Designing a minibinder against a peptidase M20 dimerisation domain-containing protein

The target is a peptidase M20 dimerisation domain-containing protein from Homalodisca liturata, possibly just one domain of it.

Target sequence: MASILSHAPRNPEVPIVAVENFLVELSPDKWYDVGAIVLSDIVRGLTLESFTQMTPVPSAIVAMAQEETPADYLTSAQGFKIPIGSLMASNLHVHPSEWHQAMTGVSRREMILLAARSLVNIYKNSLL

Starting binder: MRPVEGGRIEFDDPRRGQKIRLELYEDEDDDDLYLVLTVSDRATGEVLSRQTVNVDNDEVTVEN

Here is the predicted structure of the unmutated complex.
């Protein structure tokens, strides 16, 4: 969310888009990777989101990422110093672009495509 | 960059006279994914805004 606001459009009459990737802990030691695509239309006062499906991340991998990230880095809300995707790719012995598919059978490309399609349709409907 | 099949979604916003287009691309070399948002004038075809977002590292590039 903060990144989309820091990239305010030069023309306020046009929407802007951003993507944010994050981990969420839905229950103790049950961590998931989620992508959010965010669209902001300032003139209409709209902020809209769509999300990818969730991909499980083993708690050991989250712990490794936390261990390699200084405490002040985490408190700055910048996330982990080492991308979760790199750790997952190493653990699964796949290319970093393939770990979502390795975990779920659904590629990152497919996840983003569905989220993007959903967001555009939500936006279109909000303009009716 | 290479367009993703089925990754071009667009519609017209008649109240602003604009065409809104969101496209998904994939980099041939590193497999990074990019979203491109293009806003253009419906009557003239003039591109009013184009934004490119690297999905995998949250970087945004804006063109006017």
């Amino acid at each position: 969310m903060a990144s989309i606001l820091s990239h305010a459009p030069r023309n306020p009459e046009v929407p802007i888009v951003a993507v944010e990737n994050f981990l969420v802990e839905l229950s103790p030691d049950k961590w998931y990777d989620v992508g959010a695509i965010v669209l902001s239309d300032i003139v209409r006062g709209l902020t809209l989101e769509s999300f990818t499906q969730m991909t499980p991340v083993p708690s050991a991998i989250v712990a490794m990422a936390q261990e390699e990230t200084p405490a002040d880095y985490l408190t700055s809300a910048q996330g982990f110093k080492i991308p979760i995707g790199s750790l997952m790719a190493s653990n699964l012995h796949v290319h970093p672009s393939e770990w979502h598919q390795a975990m779920t059978g659904v590629s990152r490309r497919e996840m983003i495509l569905l989220a993007a399609r959903s967001l555009v349709n939500i936006y279109k409907n909000s303009l009716l | 960059m290479r367009p993703v099949e089925g990754g071009r979604i667009e519609f017209d916003d008649p109240r602003r006279g604009q065409k809104i287009r969101l496209e998904l691309y994939e980099d041939e070399d590193d497999d990074d994914l990019y979203l491109v948002l293009t806003v253009s004038d419906r009557a003239t075809g003039e591109v009013l805004s184009r934004q490119t977002v690297n999905v995998d590292n949250d970087e945004v590039t804006v063109e006017n």

Every structure and every effect on binding described here comes from computation rather than experiment.

Changing the binder's arginine 15, arginine 16 and glutamine 51 all to aspartate is predicted to be severely detrimental to binding. Arg16 originally forms a salt bridge with target Asp41, and Gln51 hydrogen-bonds to the backbone of target Pro15 and Val17, while Arg15 contributes little contact. Placing an acid near Asp41 may be costly, but the variant cannot be positioned reliably, and blame cannot be divided. The starting design stays.

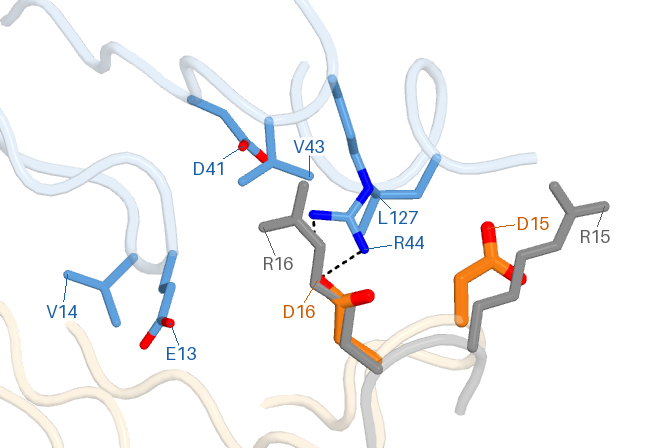
Aspartates replacing binder Arg15 and Arg16 near target Glu13, Asp41 and Arg44, with old side chains gray, new ones orange and target residues blue. Each close-up shows one of several predicted models, with close polar atoms joined by dashes; the discussion ignores those that don't recur across predictions.

Checked in silico, glutamate 26 to tyrosine looks like a downgrade. The ring lies against target Arg109 but cannot reproduce the glutamate's salt bridge. Charge pairing seems worth more here than packing, even with new contacts between binder Asp31 and target His95, and Glu26 is retained.

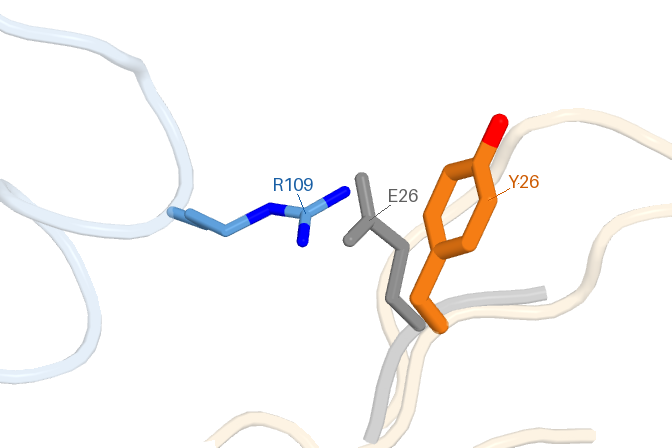
Glutamate 26 to tyrosine, beside target Arg109.

Glutamine 18 to leucine is expected to be neutral for binding. The glutamine only grazes target Glu13 and Val14, and the leucine makes no lasting contact, so little appears to be at stake. It is not adopted.

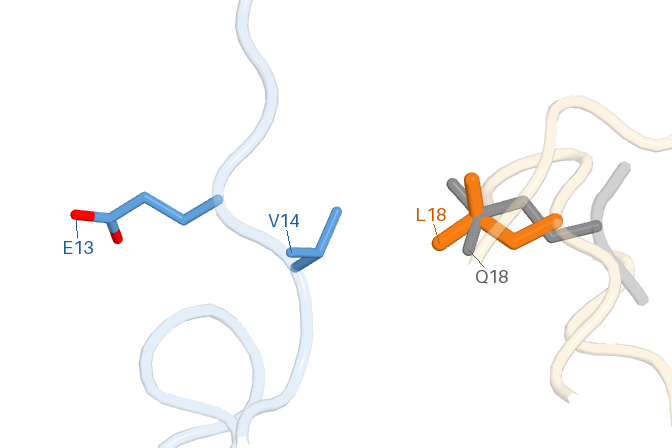
Glutamine 18 to leucine, with target Glu13 and Val14.

For isoleucine 9 to phenylalanine, the model predicts improved binding. On the binder's first strand, isoleucine reaches target Arg117 and Val120, and the ring extends that contact to Leu113 and Ala116. Fuller coverage of this largely nonpolar helix face probably explains the gain. This becomes the best design so far.

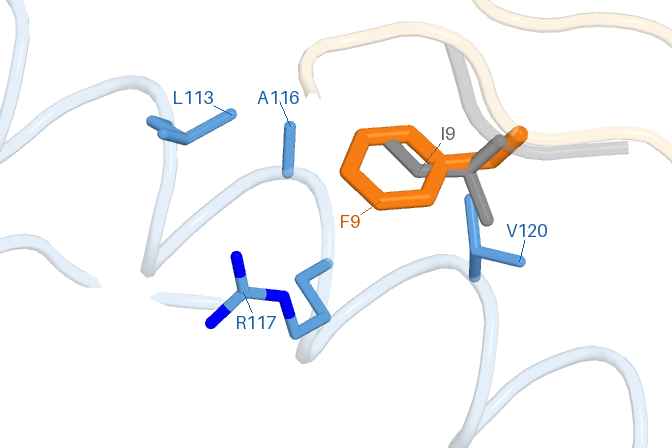
Isoleucine 9 to phenylalanine, with target Leu113, Ala116, Arg117 and Val120.

With valine 55 to threonine, predicted binding is likely equal to that of the best design so far. Similar in shape to valine, this loop threonine still sits against target Val19 and Ile112 and adds hydrogen bonds to Arg108. These may only repay the cost of taking a hydroxyl out of water. Valine stays for now.

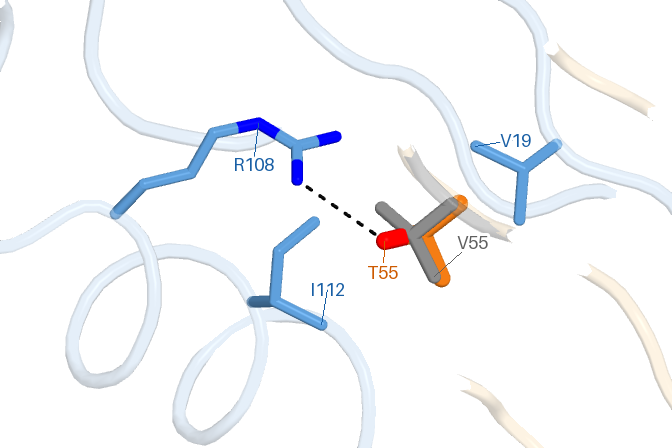
Valine 55 to threonine, among target Val19, Arg108 and Ile112.

Computationally, the binder carrying phenylalanine 9 to tyrosine, aspartate 56 to leucine and glutamate 63 to aspartate compares very unfavorably with the best design so far. The binder shifts, and Tyr9 meets target Lys124 instead of the patch around Ala116. Leu56 trades a salt bridge with target Arg108 for packing on Arg109 and Ile112, while Asp63 loses contact with target Phe22 and Leu23. Any of these could matter, and none is kept.

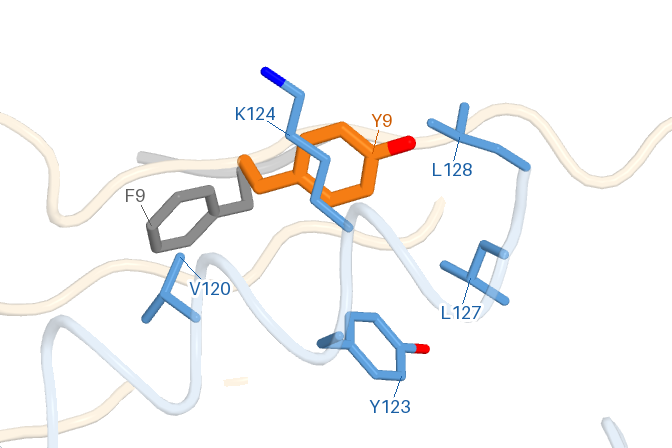
Phenylalanine 9 to tyrosine, with the old binder laid onto the new pose, near target Val120, Tyr123, Lys124 and Leu127.

Combining phenylalanine 9 to tyrosine, glutamine 51 to lysine and valine 53 to isoleucine is predicted to harm binding greatly, and the set is dropped. No trustworthy placement emerges. A hydroxyl may suit the nonpolar patch at position 9 poorly, and lysine cannot fully mimic the hydrogen bonding of Gln51, but neither substitution is tested alone.

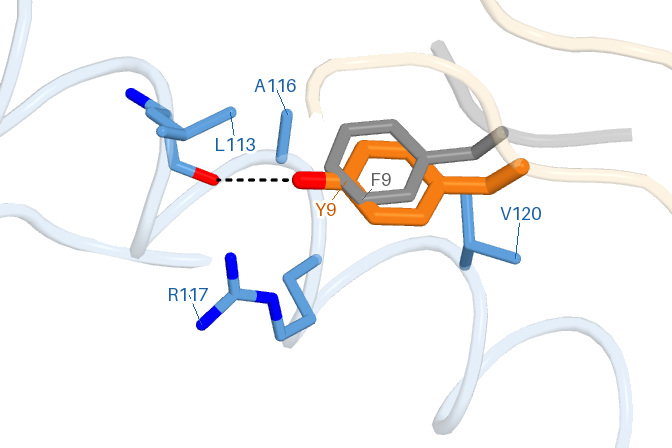
Phenylalanine 9 to tyrosine, with target Leu113, Ala116, Arg117 and Val120.

Valine 53 to isoleucine by itself looks like a wash in silico and is not retained. Both side chains rest on Val17 and Val19 of a target strand. The extra carbon seems tolerated, which points to the other two substitutions in the preceding variant.

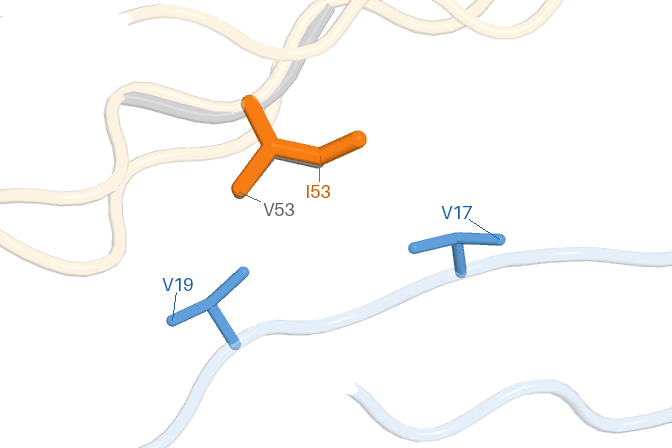
Valine 53 to isoleucine, against target Val17 and Val19.

Glycine 7 to histidine is predicted to be unfavorable for binding. Either residue only brushes target Leu113, so the contacts do not explain the loss. The loop may need glycine's backbone freedom, and glycine stays.

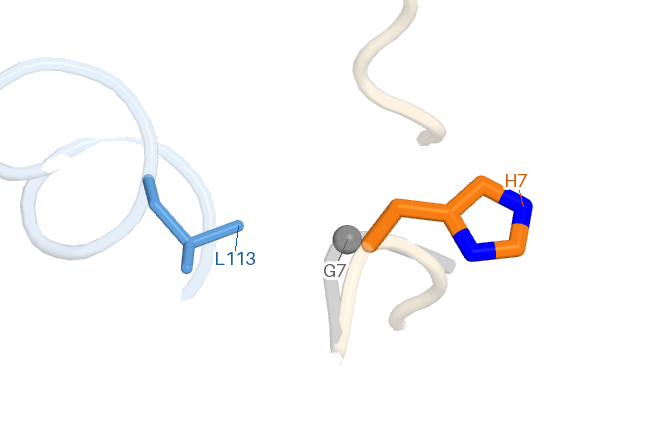
Glycine 7 to histidine, near target Leu113.

For arginine 16 to tryptophan, leucine 22 to glutamate and leucine 48 to valine together, the model predicts badly impaired binding. Trp16 lies on target Val43 and Arg44 but forfeits the Asp41 salt bridge and a hydrogen bond to the Glu13 backbone. Glu22 brings a charge against nonpolar target Ala116 and Val120, while position 48 remains peripheral. The first two are the likelier causes, and all three are discarded.

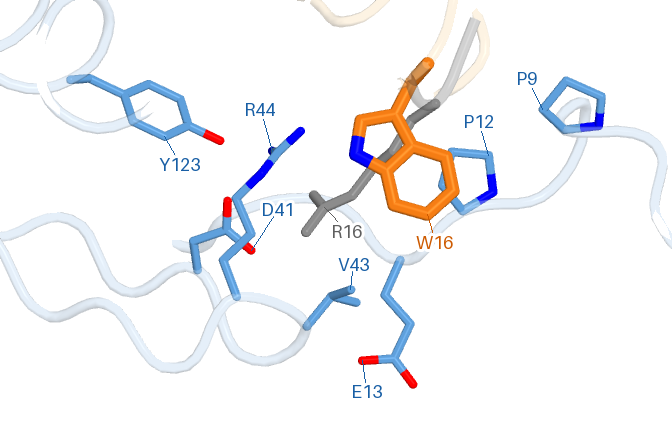
Arginine 16 to tryptophan, with target Glu13, Asp41, Val43 and Arg44.

With leucine 24 to alanine, predicted binding is likely worse than that of the best design so far. The leucine covers target Ile112 and Leu113, whereas a methyl group scarcely reaches Leu113. The binder shifts and loses hydrogen bonds to target Glu13 and Asn21, suggesting that this bulk helps seat the whole interface. Leu24 remains.

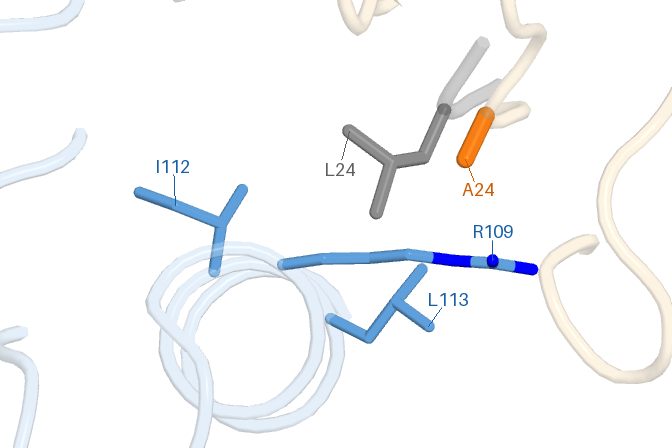
Leucine 24 to alanine, with target Arg109, Ile112 and Leu113.

Computationally, the binder with glutamine 18 to threonine, valine 55 to threonine and aspartate 58 to glycine binds more favorably, and all three are carried forward in the new best design so far. Thr55 again bonds to target Arg108, and binder Asp56 gains a backbone hydrogen bond to target Asn21. Thr18 and Gly58 make almost no contact. Since Thr55 alone is predicted to be neutral, the gain seems to need at least one companion. Glycine might let the loop settle or remove an acid near target Glu20, but its effect is not isolated.

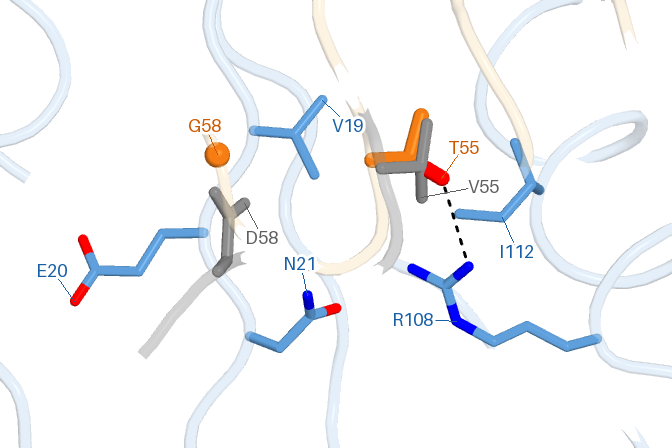
Valine 55 to threonine and aspartate 58 to glycine, with target Val19, Glu20, Asn21, Arg108 and Ile112.

Applied to this binder, valine 60 to asparagine is predicted to be neutral and is not taken up. Packing on target His7 gives way to a hydrogen bond with the target's Val17 backbone, apparently an even trade.

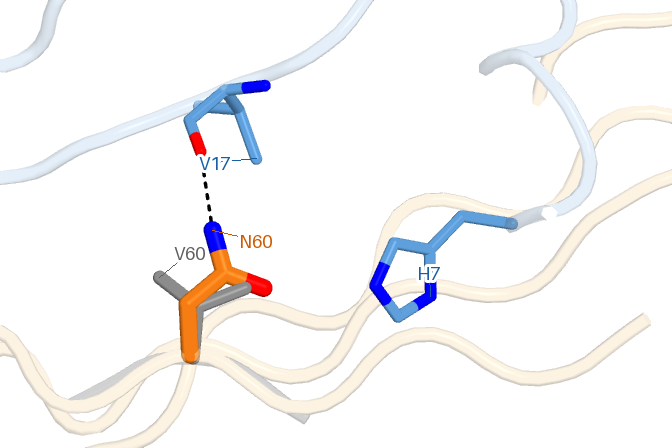
Valine 60 to asparagine, with target His7 and Val17.

Checked in silico, glycine 6 to aspartate with aspartate 13 to serine and leucine 35 to glutamate looks like a downgrade. Ser13 gives up a salt bridge to target Arg44, and binder Arg16 loses its own to target Asp41. Glu35 puts a charge against target Ile37, where leucine is the more natural partner, while position 6 stays marginal. Lost ion pairs and a buried acid could both contribute, and the variant is set aside.

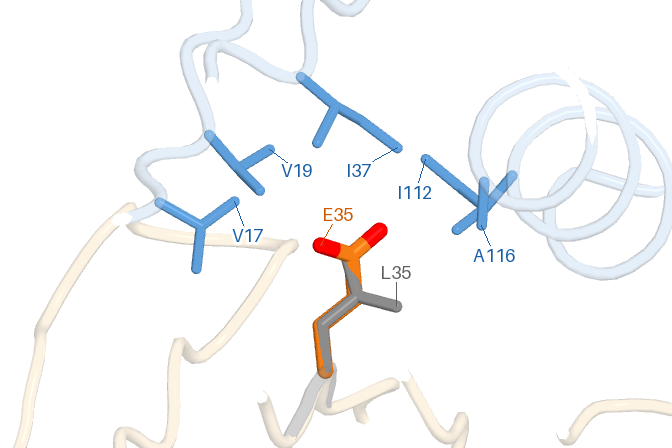
Leucine 35 to glutamate, among target Val17, Val19, Ile37, Ile112 and Ala116.

Asparagine 64 to glutamate is expected to leave binding about the same. The binder's last residue goes from no stable contact to a salt bridge with target Arg10. An exposed pair at a mobile chain end may be worth little, and asparagine stays.

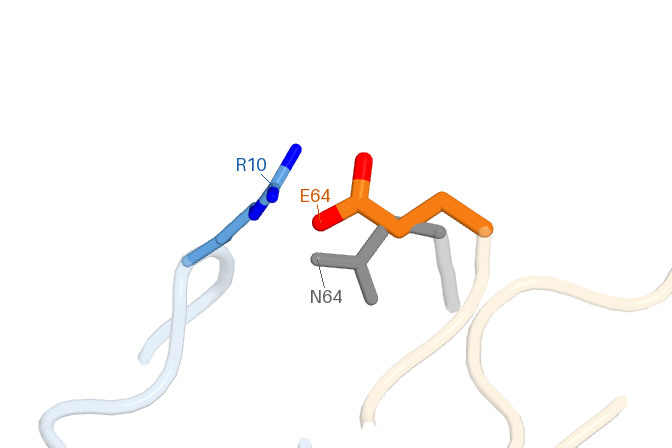
Asparagine 64 to glutamate, beside target Arg10.

For phenylalanine 9 to leucine, leucine 22 to threonine and leucine 33 to methionine, the model predicts sharply impaired binding. Leu9 no longer reaches target Leu113 or Ala116, Thr22 offers Val120 a smaller, more polar partner, and Met33 lets go of Arg108. The salt bridge from binder Glu26 to target Arg109 also disappears. The damage may be cumulative, and none is adopted.

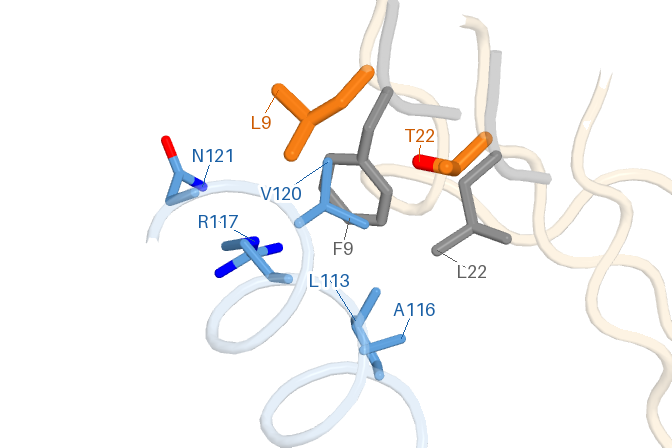
Phenylalanine 9 to leucine and leucine 22 to threonine, with target Leu113, Ala116, Arg117 and Val120.

With phenylalanine 11 to tryptophan, leucine 35 to phenylalanine and glutamine 51 to asparagine, predicted binding is likely level with the best design so far, which stands. Phe35 reaches beyond target Ile37 to Val19, Ile112 and Ala116. However, Trp11 loses target Leu127, Asn51 keeps the backbone bond to target Val17 but not Pro15, and some neighboring packing lapses. Gains and losses may cancel.

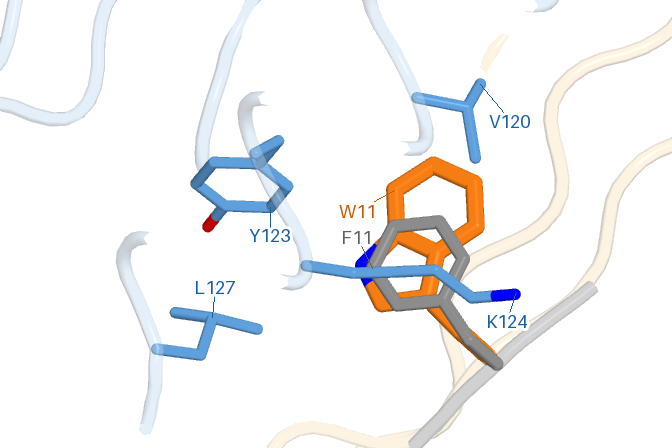
Phenylalanine 11 to tryptophan, with target Val120, Tyr123, Lys124 and Leu127.

Computationally, the binder carrying leucine 37 to alanine, serine 49 to asparagine and aspartate 56 to phenylalanine compares unfavorably and is not kept. Ala37 still touches target Val17 but loses Pro15 and Ile16, and Phe56 cannot form the salt bridge to target Arg108. Asn49 meets target Val14 as serine does, so the other two are the likelier causes.

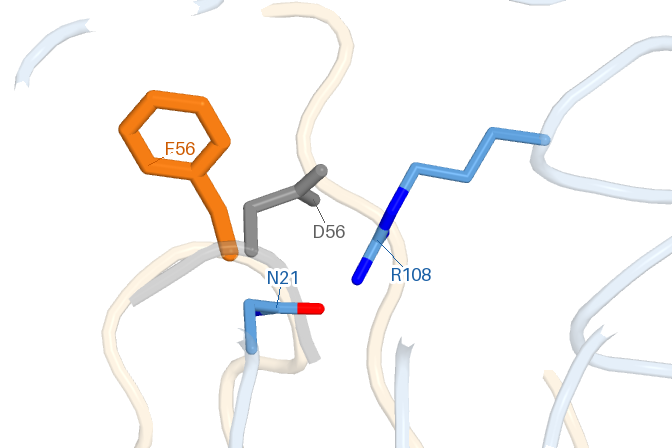
Aspartate 56 to phenylalanine, with target Asn21 and Arg108.

The best design overall carries Phe9, Thr18, Thr55 and Gly58, and is predicted to bind far better than the starting binder, with a confidently modelled interface.

Final binder: MRPVEGGRFEFDDPRRGTKIRLELYEDEDDDDLYLVLTVSDRATGEVLSRQTVNTDNGEVTVEN

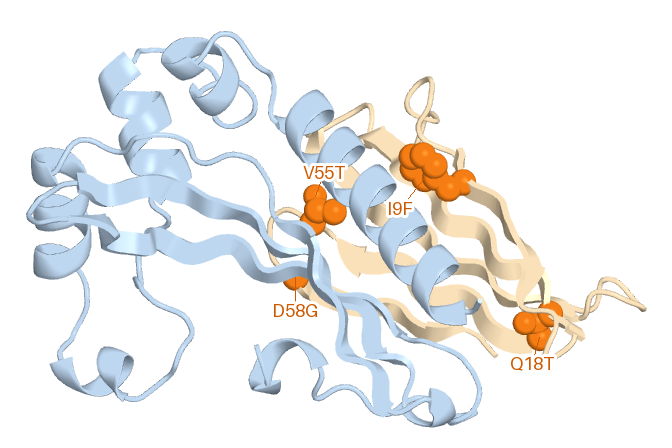
The final complex, with the target pale blue, the binder pale orange and side chains that differ from the start as orange spheres.

The predictions favor a broad nonpolar binder face. Phenylalanine at 9 and leucine at 24, each supported by a single substitution, cover the target helix from Ile112 to Val120, alongside an aromatic at 11 and leucines at 22 and 33. Hydrophobic side chains at binder positions 35, 37 and 53 meet target Ile37 and the stretch from Pro15 to Val19, whose backbone takes hydrogen bonds from an amide at 51.

Around that face, the predictions favor complementary charges: binder Glu26 with target Arg109 and, on evidence from combined substitutions only, binder Asp13, Arg16 and Asp56 with target Arg44, Asp41 and Arg108. They also favor glycine at 7, and Thr18, Thr55 and Gly58 as a set. They argue against shrinking the central hydrophobic residues or trading those salt bridges for bulk and, less directly, against charges at 22, 35 or 51 and tyrosine at 9.